# Fitting a helical minibinder to a DUF4145 protein

Our target is a DUF4145 domain-containing protein from Gammaproteobacteria, or possibly one domain of it.

Target sequence: MAVYFFFFYSLGSELQLKTYSVIEHALRIKANRQDLMLRQLLVLANHKNWLKDSGFRHIEEPDSENSYCASLVKTLPQLRNESAHGVPPLVWDCIGHIEKCADLVNQLFPRPRKAH

Starting binder, 65 residues: DDDEEFANELADLFEELAEILRKAVKVFKKAKKKKSAKSAMKALMPHLPKILKILEKIEELLSKS

Backbone model:
Amino acid sequence: MAVYFFFFYSLGSELQLKTYSVIEHALRIKANRQDLMLRQLLVLANHKNWLKDSGFRHIEEPDSENSYCASLVKTLPQLRNESAHGVPPLVWDCIGHIEKCADLVNQLFPRPRKAH
Amino acid sequence: DDDEEFANELADLFEELAEILRKAVKVFKKAKKKKSAKSAMKALMPHLPKILKILEKIEELLSKS
Repeated sequence: MAVYFFFFYSLGSELQLKTYSVIEHALRIKANRQDLMLRQLLVLANHKNWLKDSGFRHIEEPDSENSYCASLVKTLPQLRNESAHGVPPLVWDCIGHIEKCADLVNQLFPRPRKAH
Repeated sequence: DDDEEFANELADLFEELAEILRKAVKVFKKAKKKKSAKSAMKALMPHLPKILKILEKIEELLSKS
């Protein structure tokens, strides 16, 4: 039991690190700015309207002011810092973060329409 | 082009990862409720290699850019 539990905590930590690395990397590519930090990249993304609340599957009631996307400027860097200093999440707590990551990347680099 | 292909592949890997994790969680919870925590962990083990392989692919993509 304890060995399996420890293993899943290690996996949760890895999943979280990959998620934030991908988000930051995708934003740098989209912005063509390797010199910017995550907070600066999110400010730019909001200014350029690259992200919409409606593009995130976990947002049930997206609003026209993109309040969730605006909140990411503060919440994403905070969550990244917590993952580096806090207790790692269990693997099933990471699924939402992974889905948010996919949603974010797909908004930065939209797929062709014929994907049906 | 190369940036779009990179981003699309990355998003596909994350989608596949989320799908595998959701299946694994479902199997784990069902087995824990009906049998035991030990059985639940055994039911989860076949999913772990797939998860690790996807994580390796994500790392490879990140290192190329």

The site is mostly helical. It offers hydrophobic side chains such as V22, W92, I95 and I98, alongside the charged K18, R57, E99 and R111. Every structure and binding effect here is a computed, presumably reasonable guess, and none is measured.

Each mutant is made from the current lead, the best design so far, and compared with it. Mutated residues belong to the binder, and the residues they touch belong to the target.

## Around target V105 and F109

We begin with A11->Q and L55->F, where the alanine rests on V105 and the leucine on L15. If these were made, binding would probably be severely compromised. Q11 meets N106 and R111 instead, F55 adds K18, and the binder shifts. Perhaps the larger side chains do not fit.

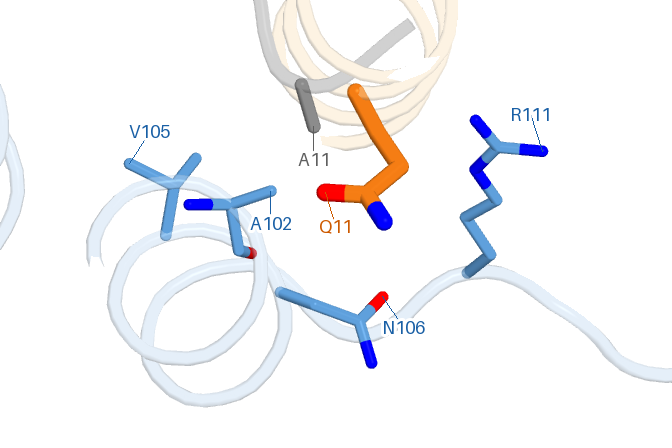
A11->Q near target A102, V105, N106 and R111, with the old side chain gray, the new orange and the target blue. Here and below, any dashes link polar atoms that lie close in one sampled model; the text counts only contacts that most of the models share.

Next come A7->M, F28->N and L52->H. A7 touches F109, F28 touches W92, and L52 has no steady partner. Once these are in, predicted affinity is higher, and this becomes the current lead. M7 reaches A26 and V105 as well as F109, while N28 keeps W92. Methionine plausibly fills a hydrophobic hollow, though the three mutations share the credit.

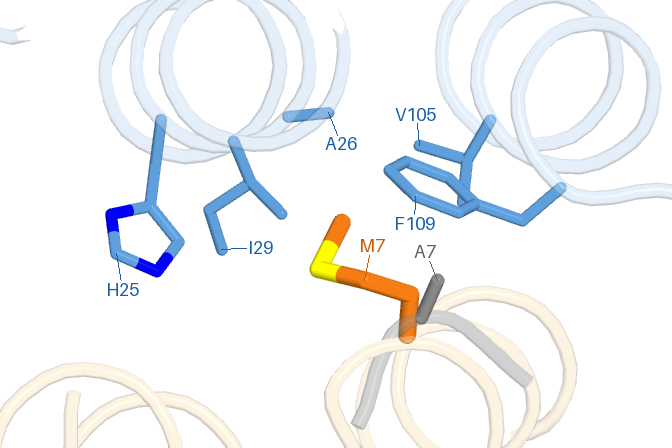
A7->M among target A26, V105 and F109.

## The central face around target I98

Take F14->L, R22->K and A24->L. F14 spans K18, T19, V22, I98 and C101, R22 meets I95 and E99, and A24 touches W92. The set is predicted to be binding-neutral. L14 covers I98, C101 and A102, K22 preserves the E99 salt bridge, and L24 only grazes F8. The aromatic ring seems dispensable.

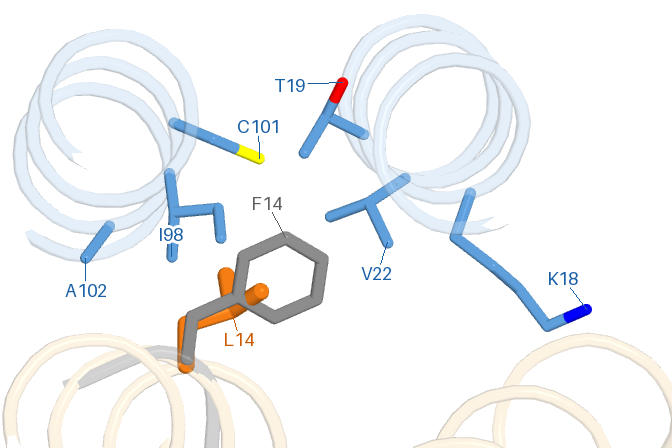
F14->L near target V22, I98, C101 and A102.

Here is the binder carrying F14->Q, L17->A and L55->F. Besides that ring, we replace L17, against L15 and I98, and L55, against E14 and L15. In modelled binding, it falls far below the current lead. Q14 puts a polar amide against I98 and C101, and A17 hardly reaches L15, probably weakening the hydrophobic center.

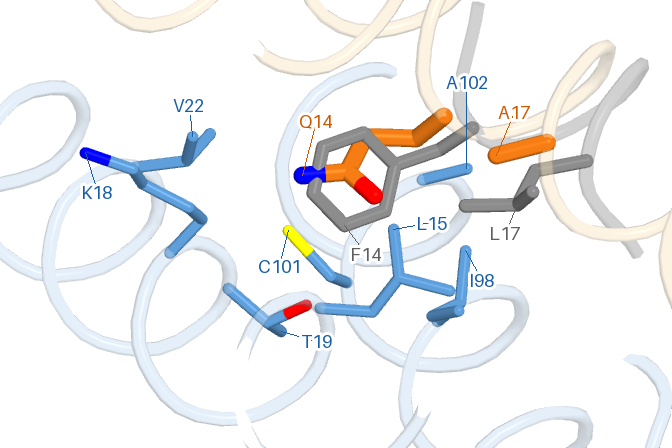
F14->Q and L17->A near target L15, I98 and C101.

Now consider F6->L, L21->Y and S65->D. F6 touches H25 and I29, L21 touches V91 and I95, and S65 hydrogen-bonds to H25. With these made, binding would probably be about the same. Y21 adds L15, C94 and I98, but L6 loosens its contact and D65 loses the hydrogen bond, so the effects may cancel.

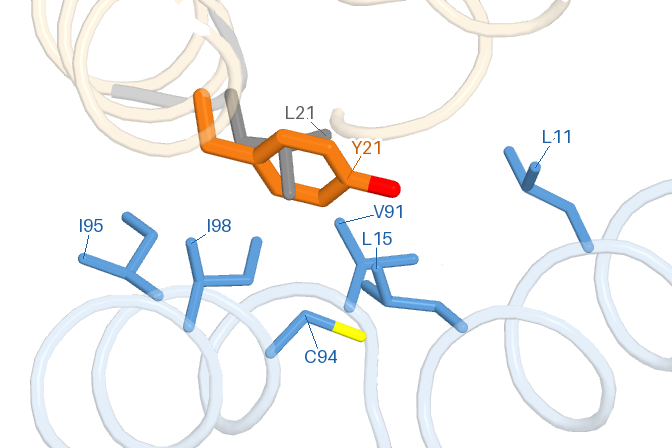
L21->Y among target L15, V91, C94, I95 and I98.

E15->L and L17->K replace a salt bridge to R57 and a leucine against L15 and I98. Once they are in, expected affinity is much lower. The new leucine meets E99 and A102 but cannot pair with R57, and K17 loses I98. Removing a paired charge and putting another on hydrophobic surface could both hurt.

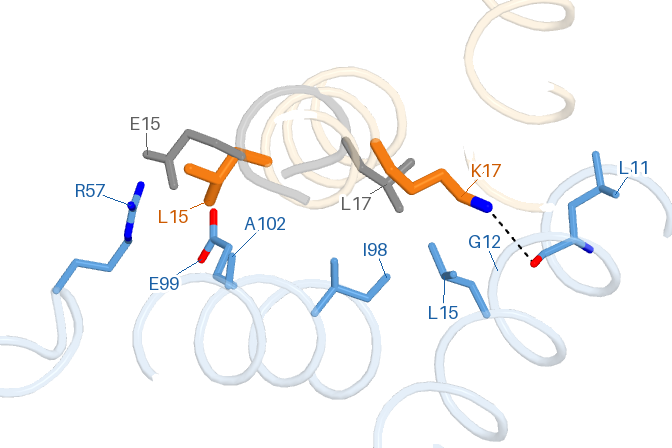
E15->L and L17->K near target L15, R57, I98 and E99.

## The ends of the site, target I29 and W92

With M7->V and P49->M, we change the methionine on A26, V105 and F109, and a proline with no steady partner. This is a predicted loss for binding. V7 misses V105, and M49 finds no stable contact. Valine may be too short, though replacing proline could also alter the binder's second helix.

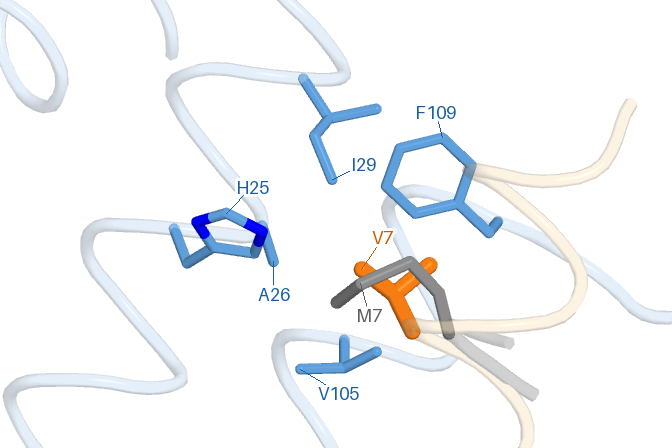
M7->V beside target A26, V105 and F109.

This mutant carries D3->N, A40->R and I51->V. D3 touches I29, A40 touches W92, and I51 grazes L11. It is predicted to underperform the current lead. N3 keeps I29 and V51 meets L11, but R40 has no steady partner. A small residue may sit better against the tryptophan.

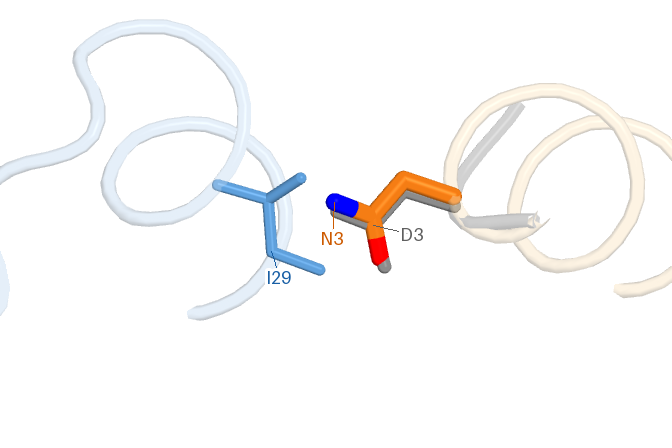
D3->N beside target I29.

M7->R and S65->L change that same methionine and the serine bonded to H25. If they were made, binding would probably suffer greatly. R7 retains only F109, and L65 lies against H25 and I29 without the hydrogen bond. A charge likely suits the hydrophobic hollow poorly.

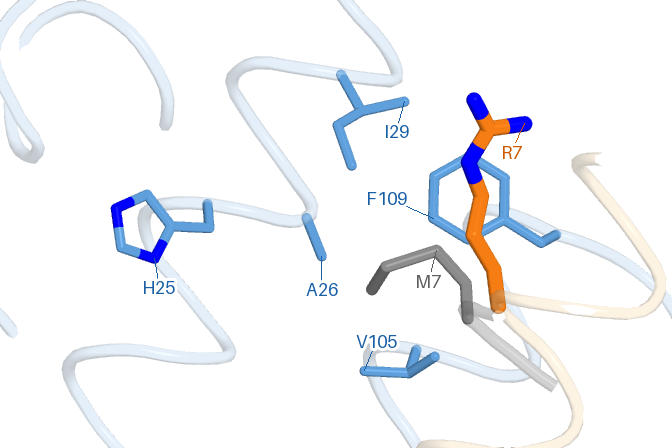
M7->R near target A26, V105 and F109.

Now take L17->K, R22->E and L44->I. L17 touches L15 and I98, R22 pairs with E99, and L44 touches V91 and W92. With these in, computed affinity is far lower. The binder cannot be placed reliably, so we cannot read new contacts. Burying lysine and facing E99 with another acid are plausible causes.

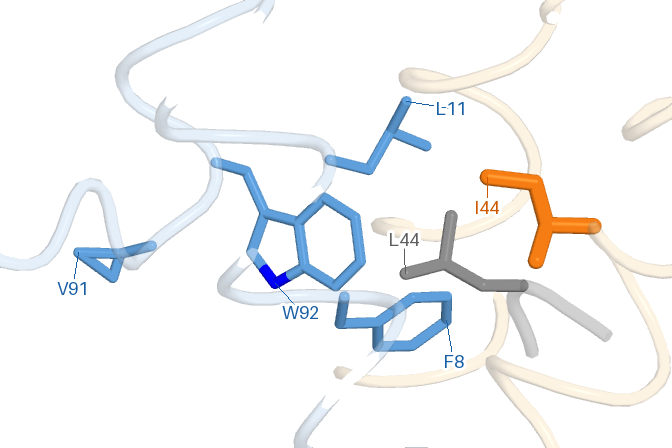
L44->I with target F8, L11, V91 and W92.

## The target helix bearing F7 and K18

A18->G and E59->Y alter an alanine against E99 and a glutamate paired with K18. The pair is an expected loss for binding. Y59 hydrogen-bonds to E14 and touches K18, but the salt bridge is gone, and G18 only brushes I98. The lost charge pair may matter, as may glycine's tendency to loosen helices.

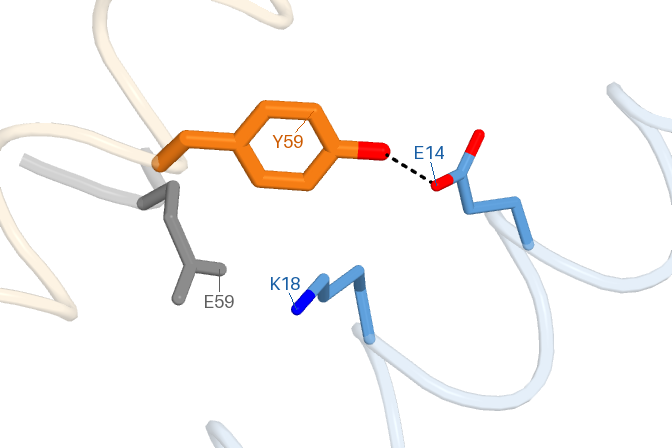
E59->Y beside target E14 and K18.

Here we have E4->D, L44->E and L48->R. L44 sits on V91 and W92, while E4 skims F109 and L48 skims L11. In predicted binding, this mutant trails the current lead badly. E44 now meets F7 and F8, and R48 meets F7. These nonpolar rings probably offer little compensation for taking charges out of water.

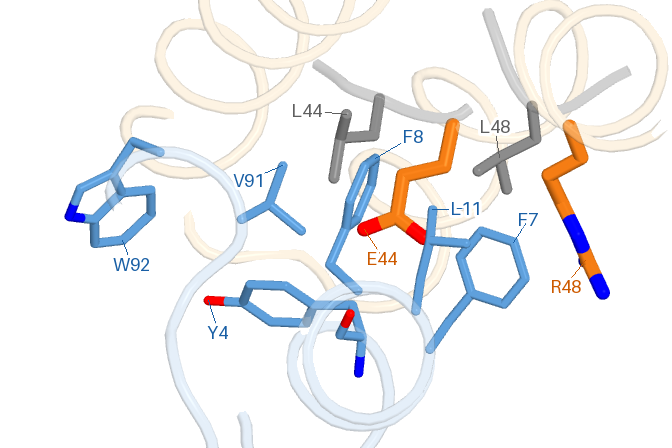
L44->E and L48->R near target F7, F8, V91 and W92.

## From target W92 to the R111 loop

F14->L returns, now with V25->R. The ring lies between V22 and I98 and their neighbors, and the valine touches W92. If both were made, binding would probably improve, so this becomes the current lead. L14 settles on I98, C101 and A102, and R25 spans W92 and I95. Since leucine appeared earlier in a neutral mutant, arginine's longer reach is a tempting explanation, but it is not tested alone.

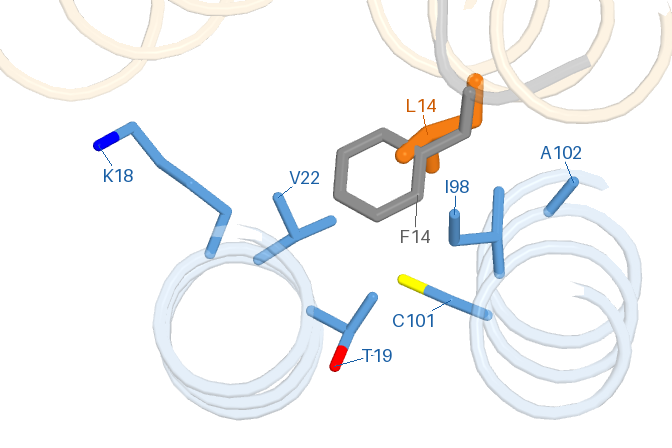
F14->L among target V22, I98, C101 and A102.

Next are N8->F and R22->K. N8 makes a backbone hydrogen bond with R111, and R22 meets I95 and E99. Once these are in, predicted affinity is essentially unchanged. The new phenylalanine adds F109 and P112 to no clear benefit. The hydrogen bond and the E99 salt bridge survive, which may explain the tie.

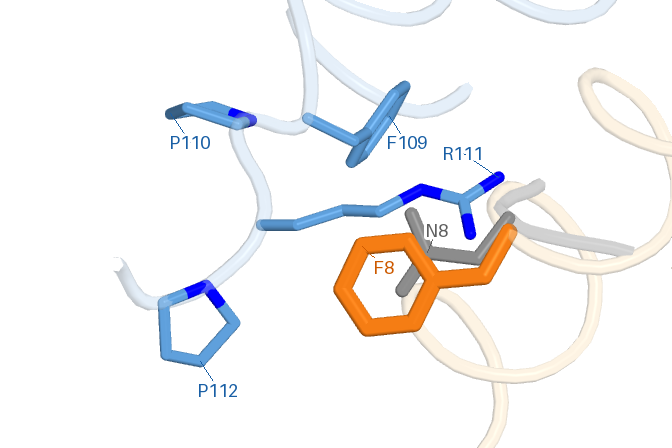
N8->F beside target F109, R111 and P112.

## Around target V22 and H25

L14->F and L62->V replace one leucine on I98, C101 and A102 and another on S21, V22 and H25. Together they are computed to be binding-neutral. F14 regains K18, T19 and V22, while V62 keeps only H25, so a gain may offset a loss.

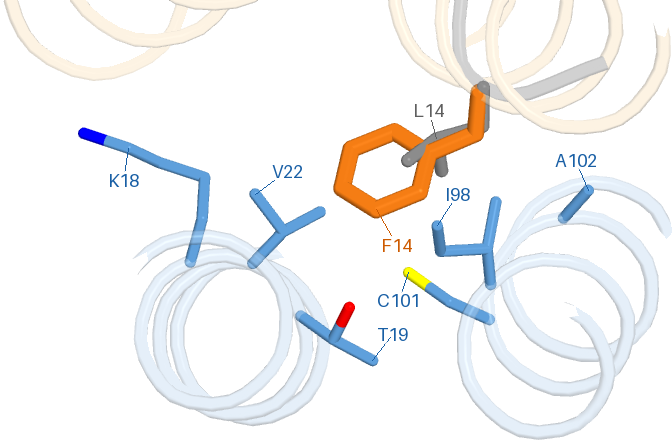
L14->F near target K18, T19, V22 and I98.

This binder carries D1->N and L62->M. D1 has no steady partner, and L62 lies on S21, V22 and H25. It is predicted to outperform the current lead, and takes its place. M62 touches the same residues and N1 stays free, so the contacts do not explain the gain.

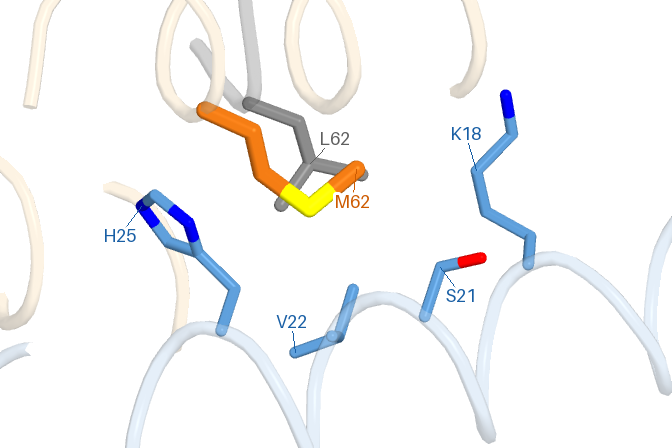
L62->M beside target S21, V22 and H25.

## The flanks at target V105 and F7

Consider A11->I, L48->R and S65->G, where the old residues meet V105, F7 and H25 respectively. If these were made, binding would probably be much weaker. I11 adds N106, R48 stays on F7, and G65 loses the H25 hydrogen bond. The binder's N8 also loses its bonds to F109 and R111. Crowding, a misplaced charge and lost hydrogen bonds could all contribute.

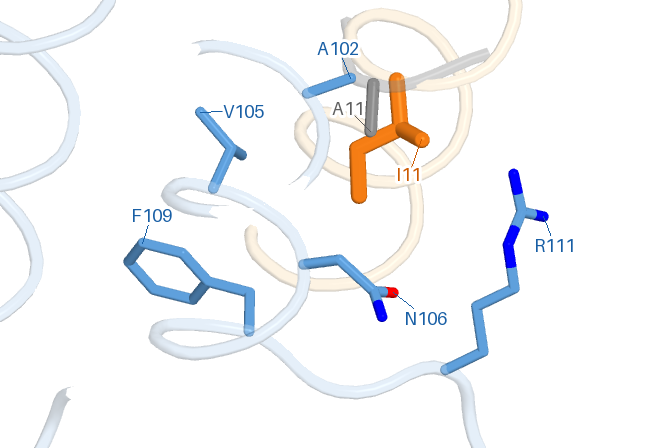
A11->I near target V105, N106, F109 and R111.

M7->L and L48->M change the methionine now on H25, A26 and F109, and the leucine on F7. Once they are in, expected affinity is lower. L7 trades H25 for I29, which the binder's D3 no longer touches, and M48 adds L11. A branched side chain may fit position 7 less well.

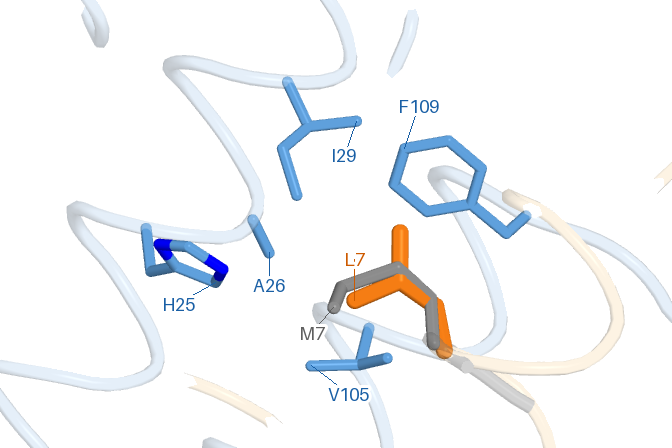
M7->L among target H25, A26, I29 and F109.

L14->I and A37->I alter the leucine on I98, C101 and A102 and an alanine on F8. The pair is modelled as binding-neutral. I14 adds V22, and I37 adds Y4 and F5. Touching more of the target is apparently not enough.

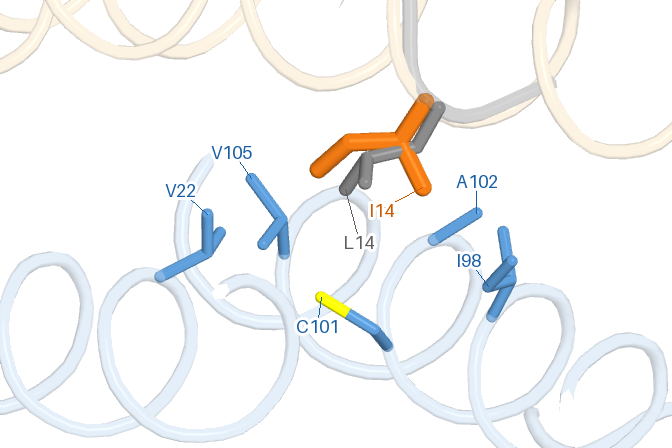
L14->I near target V22, I98, C101 and A102.

## The whole interface

The best design carries D1->N, A7->M, F14->L, V25->R, F28->N, L52->H and L62->M. It is predicted to bind far better than the start, with a confidently modelled interface.

Final sequence: NDDEEFMNELADLLEELAEILRKARKVNKKAKKKKSAKSAMKALMPHLPKIHKILEKIEELMSKS

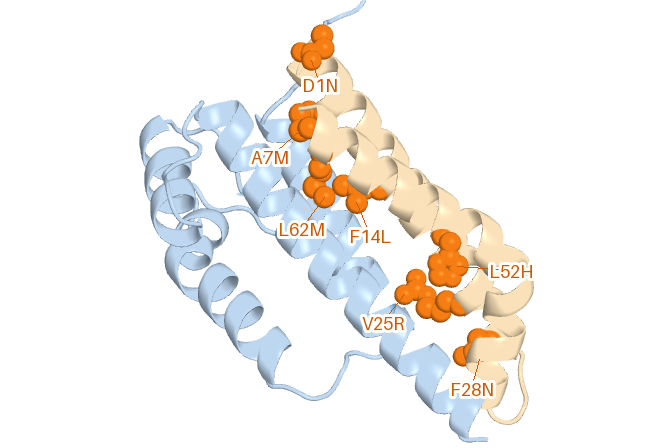
The final complex, with the target pale blue, the binder pale orange and side chains that differ from the start as orange spheres.

So what does this target want? The predictions favor a hydrophobic stripe along the binder's first helix: methionine at 7 against target A26 and F109, leucine, isoleucine or phenylalanine at 14, and leucine at 17 against target I98. Around target W92, they favor a design with arginine at 25, alanine at 40 and leucine at 44. Methionine at 62 suits the surface by target V22.

Around that stripe, they favor keeping polar partners: binder E15 with target R57, binder E59 with target K18, a positive residue at 22 with target E99, and binder S65 with target H25.

They disfavor charges at binder positions 7, 17, 44 and 48, a polar residue at 14, and added bulk at 11, 40 or 55. Because these mutations all come in groups, each preference remains an inference.